Designing a minibinder for a VHS domain-containing protein from Nonlabens

The starting design is a 68-residue minibinder with four helices, lying against a mostly helical surface of its target, a VHS domain-containing protein from Nonlabens.

Target sequence: MDIEHIKADLALRVQNLMASRRKANSTIPLKTWKDKVADADNLVKKVYETLYEILQTNGIEFSSNKELDGLISMLEPSVNDIIIKNIED

Starting design: MTEKEKNIATGYLLAKAFLKSLSPEERADFLADDEPNFKEVVQIFAGIGANLFRRLIAKANGKPIEEQ

On the binder's first helix, Leu14 and Ala17 rest around target Ile84, while Phe18 meets target Trp33, Lys36 and Val37. The second and third helices also reach that tryptophan. The fourth sets Phe53 among target Tyr48, Leu51, Leu55 and Ile72, and pairs Arg54 with target Asp69. All structures here, and the binding outcomes judged from them, are computed rather than measured.

1. The A50K, K63L mutant is predicted to improve binding over the start. On the fourth helix, Ala50 only grazes target Tyr48, whereas lysine lies along target Tyr48 and Ile72 and forms a salt bridge with target Glu76. In the following loop, Leu63 settles against target Ser63, Ser64 and Asn65, where lysine had no lasting contact. Either change could supply the gain, and both enter the running best.

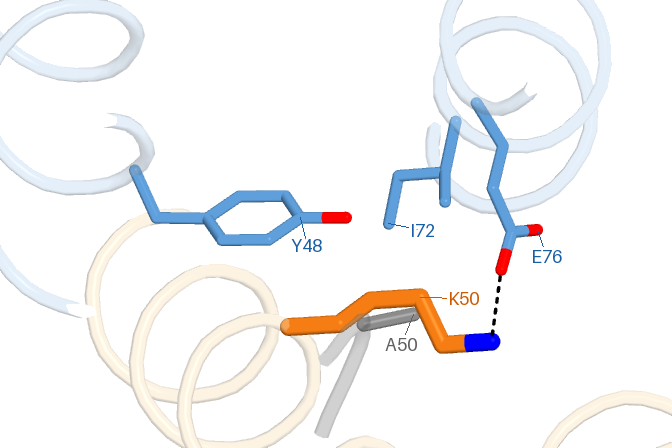
A50K beside target Tyr48, Ile72 and Glu76, with the old side chain gray, the new one orange and target residues blue. These views use one predicted model apiece and draw its polar contacts as dashes; a bond that most other predictions lack is treated as absent in the text.

2. As a variant of the running best, S21E with N61I is a far weaker predicted binder. Ser21 normally touches target Ile87, and Asn61 hydrogen-bonds to the backbone of target Phe62. An isoleucine side chain cannot make that bond, but the mutant has no reliable placement, so the cause stays open.

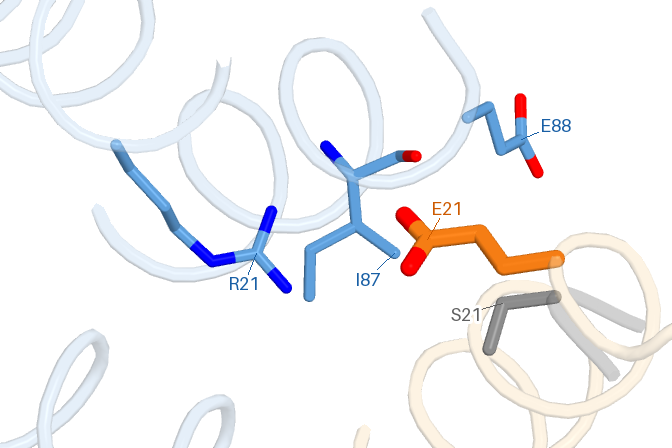
S21E with target Arg21, Ile87 and Glu88.

3. Against the running best, F53M with N61Y is expected to lose on binding. Met53 keeps most of phenylalanine's neighbours but misses target Leu55. Tyr61 bonds to the target backbone at Ile60 instead of Phe62, and binder Lys50 no longer packs against target Glu76. The two changes' effects cannot be separated.

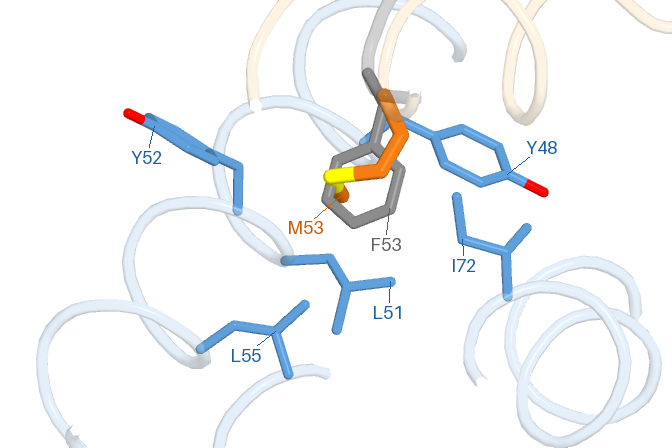
F53M among target Tyr48, Leu51, Tyr52, Leu55 and Ile72.

4. What N37V with E66Q does to predicted binding is essentially nothing. On the third helix, Val37 touches target Trp33 as asparagine did. In the tail, Gln66 removes a negative charge near target Asp69 but gives up a hydrogen bond to target Asn65, effects that may cancel. Neither change is kept.

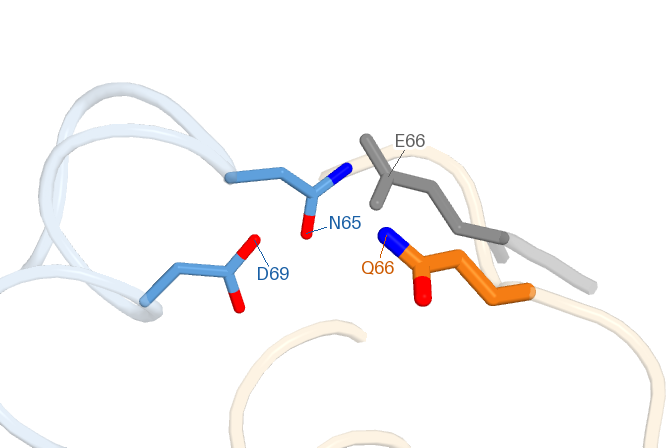
E66Q near target Asn65 and Asp69.

5. The I48S mutant is a far stronger predicted binder than the running best. At the start of the fourth helix, Ile48 by now only brushes target Lys45, while serine hydrogen-bonds to target Asp41. Binder Ile44 and Leu52 also gain contacts, although Leu22 loses some. A small polar residue probably suits this charged patch and lets its neighbours settle closer. Ser48 is carried forward.

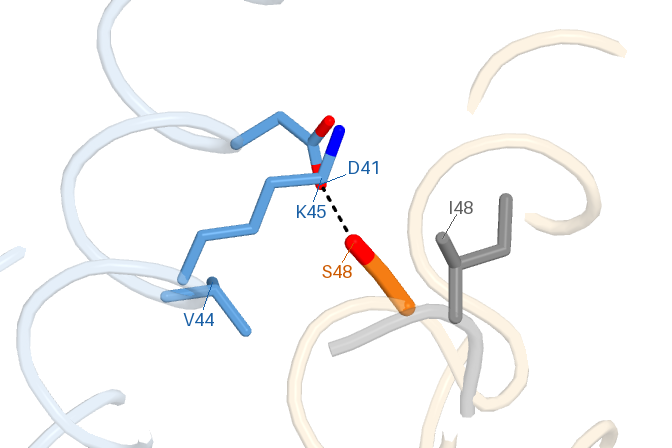
I48S with target Asp41, Val44 and Lys45.

6. Against the running best, R54K likely ties on predicted binding. Both side chains form a salt bridge with target Asp69 and lean on target Ile72, suggesting that either long, positive residue serves. Arg54 stays.

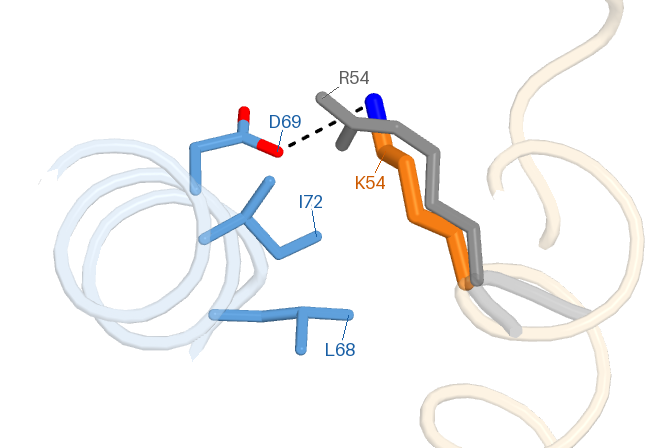
R54K with target Leu68, Asp69 and Ile72.

7. Together, I57A and N61L reduce modelled binding relative to the running best. Ala57 still meets target Tyr52 and Leu68 but falls short of Phe62. Leu61 touches that target phenylalanine without asparagine's bond to its backbone. Both changes loosen the fourth helix's hold on one target loop, which plausibly explains the loss.

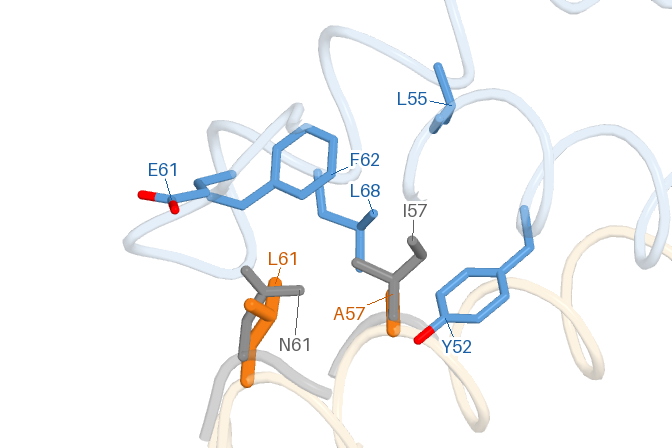
I57A and N61L with target Tyr52, Glu61, Phe62 and Leu68.

8. As a variant of the running best, F18H with A60L is predicted to bind far more weakly. Histidine puts a smaller, polar ring where Phe18 meets target Trp33, Lys36 and Val37, and leucine adds bulk where Ala60 meets target Tyr52. Lost packing and crowding are both possible, but no dependable bound structure emerges to distinguish them.

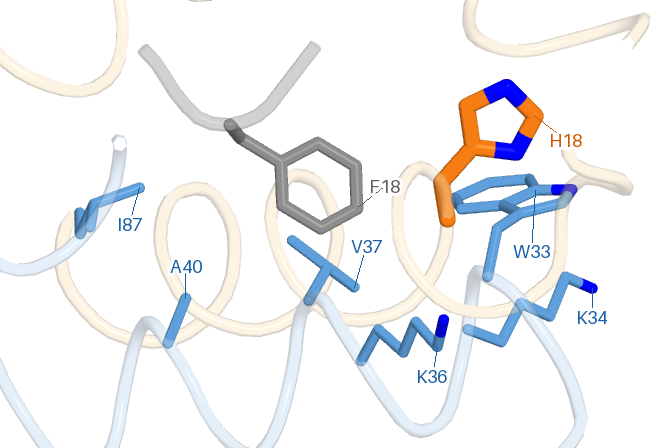
F18H laid onto the earlier design's pose, near target Trp33, Lys36 and Val37.

9. Against the running best, F30Y with F53L is a predicted tie and is not kept. On the second helix, Tyr30 preserves the contact with target Trp33. Leu53 loses target Leu55, as methionine did, so that contact may be dispensable, or new hydrogen bonds elsewhere may compensate.

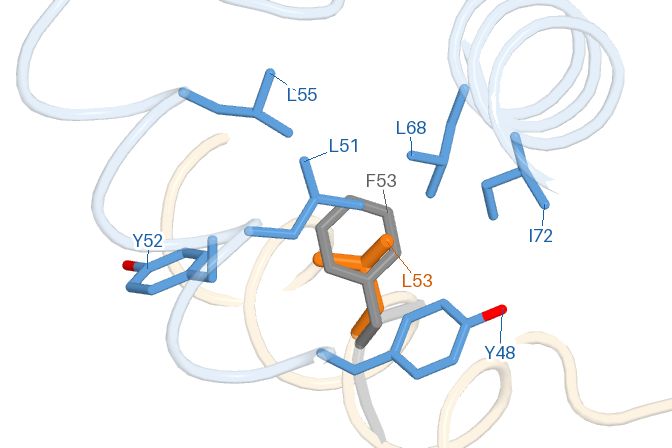
F53L among target Tyr48, Leu51, Tyr52, Leu55 and Ile72.

10. The K6Q mutant does essentially nothing to computed binding. Neither side chain at this first-helix position holds a lasting contact with the target in these models, so there is little to gain or lose. Lys6 remains.

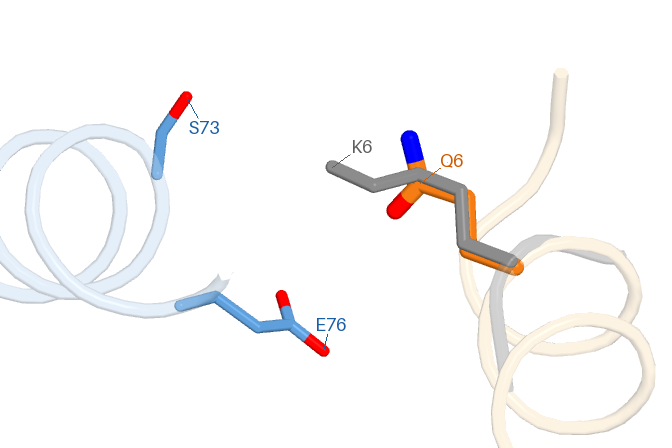
K6Q with target Ser73 and Glu76.

11. As a variant of the running best, L14Y with E26Q is a stronger predicted binder. Tyr14 keeps leucine's contacts with target Ile83 and Ile84, extends to target Val44 and Ile87, and hydrogen-bonds to target Asn80. On the second helix, Gln26 trades a salt bridge with target Lys36 for hydrogen bonds to the target backbone at Leu30 and Lys31. Either could account for the gain, and both are carried forward.

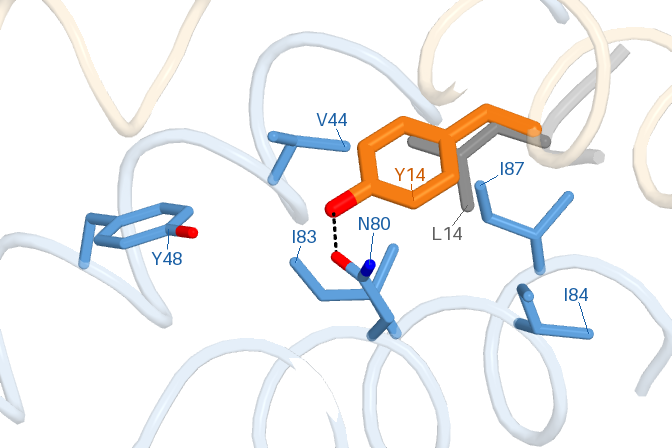
L14Y with target Val44, Asn80, Ile83, Ile84 and Ile87.

12. Against the running best, Q26E with K50V is expected to lose on binding. Glu26 regains its salt bridge with target Lys36 but surrenders the backbone bonds. Val50 still touches target Tyr48 and Ile72 but cannot pair with target Glu76. The restored bridge apparently does not make up for these losses.

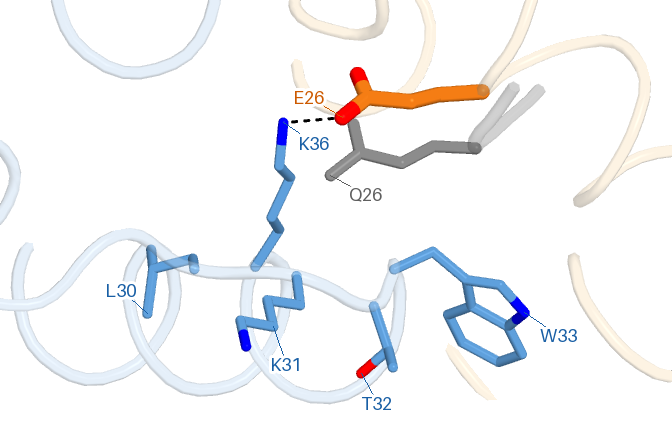
Q26E with target Leu30, Lys31, Thr32 and Lys36.

13. Combining F18M and S21W sharply reduces predicted binding. Methionine removes the ring lying against target Trp33, and tryptophan brings great bulk where Ser21 sits by target Lys36 and Glu88. Either might unseat the first helix, but the complex is too uncertain for its contacts to be read.

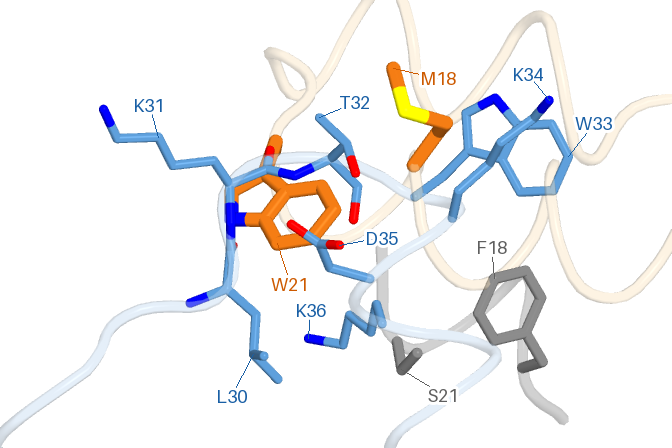
F18M and S21W laid onto the earlier design's pose, beside target Leu30 through Lys36.

14. The L56T mutant is predicted to bind about as well as the running best. Threonine keeps leucine's contact with target Tyr52, and contacts lost by binder Leu52 and Asn61 seem to cost little. This fourth-helix position appears to tolerate a smaller residue, though Leu56 stays.

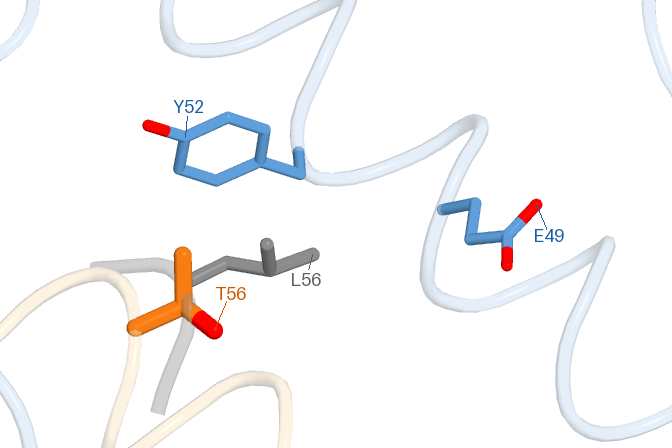
L56T with target Glu49 and Tyr52.

15. Against the running best, K50F loses heavily on predicted binding. Phenylalanine touches the same target residues, Tyr48, Ile72 and Glu76, but replaces the salt bridge with a nonpolar ring beside a charged group. Binder Glu66 also lets go of target Asn65. This single change suggests that packing at position 50 cannot substitute for charge pairing.

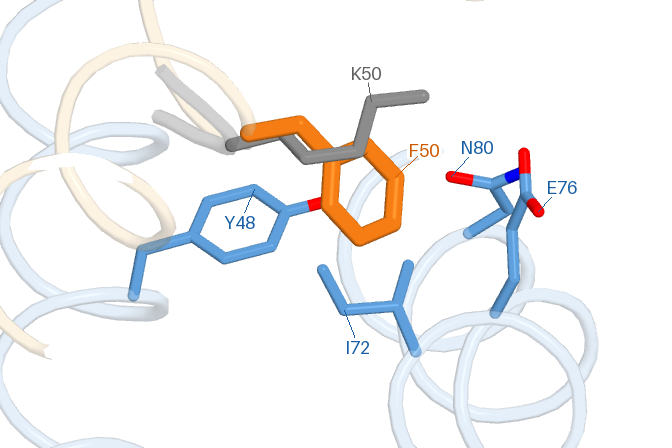
K50F with target Tyr48, Ile72, Glu76 and Asn80.

16. What F45H with L56T does to modelled binding is to reduce it greatly. From the third helix, Phe45 spans target Val37, Ala40, Asp41 and Val44, of which histidine retains only Ala40. Thr56 still meets target Tyr52 and is neutral on its own, so F45H is the likely cause. A polar ring seems a poor match for this largely hydrophobic patch.

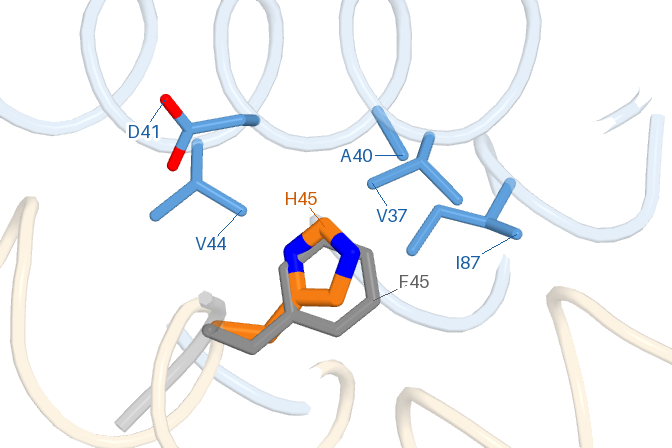
F45H with target Val37, Ala40, Asp41 and Val44.

17. As a variant of the running best, K6Y is an equally effective predicted binder and is not kept. In the current model Lys6 forms a salt bridge with target Glu76, whereas tyrosine simply rests against it. That bridge may matter little because binder Lys50 already pairs with the same glutamate.

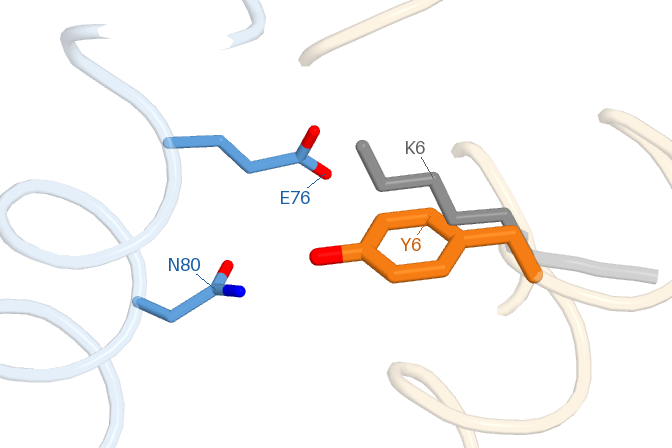
K6Y with target Glu76 and Asn80.

18. Against the running best, Y14L with A17S is predicted to lose by a wide margin. Leucine cannot make tyrosine's hydrogen bond to target Asn80, and serine adds a hydroxyl where Ala17 fits against target Ile84, Ile87 and Glu88. Earlier designs tolerate Leu14, which casts suspicion on Ser17, but that change is never tested alone and this mutant cannot be placed reliably.

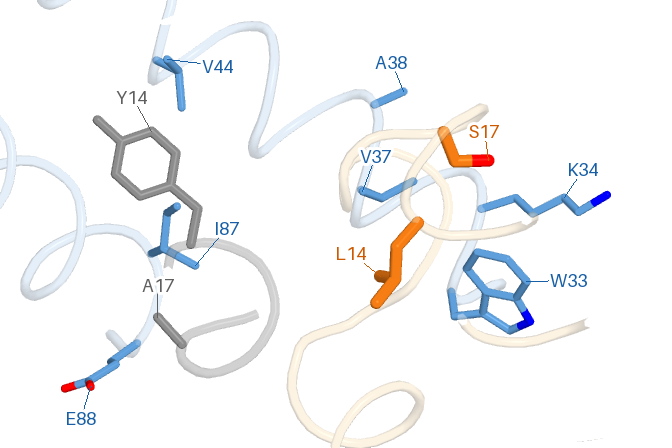
Y14L and A17S laid onto the earlier design's pose, with target Val44, Ile87 and Glu88.

The best design overall is mutant 11, which carries L14Y, E26Q, I48S, A50K and K63L and is predicted to bind far better than the start.

Final design: MTEKEKNIATGYLYAKAFLKSLSPEQRADFLADDEPNFKEVVQIFAGSGKNLFRRLIAKANGLPIEEQ

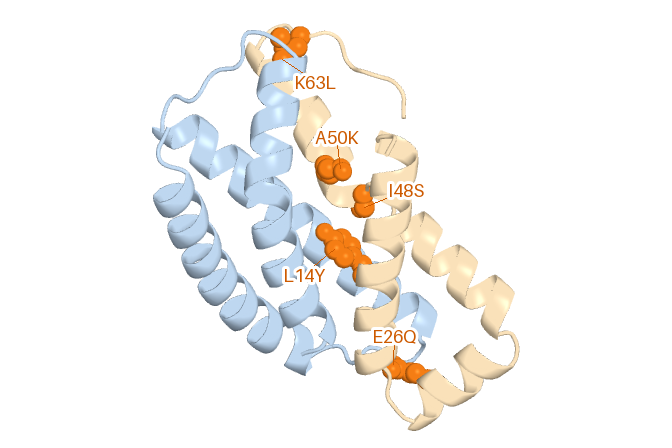
The whole final complex, with the target pale blue, the binder pale orange and side chains that differ from the start as orange spheres.

For this target, the predictions favor hydrophobic packing bordered by well-matched polar groups. On the binder, that means Phe45 over target Val37 and Val44, Phe18 by target Trp33, and phenylalanine or perhaps leucine at 53. The clearest polar preferences are a small hydrogen-bonding residue at 48, facing target Asp41, and lysine at 50, facing target Glu76. Either arginine or lysine serves at 54.

Support for binder Tyr14, Ala17, Phe18, Gln26, Ile57, Asn61 and Leu63 comes only from paired changes and is less certain, while positions 6 and 56 accept the substitutions tried. The predictions argue against a bulky hydrophobic residue at 48, losing the charge at 50, or a polar ring at 45. More tentatively, they disfavor replacing Phe18 or Asn61, or enlarging the small binder residues at 17, 21 and 60.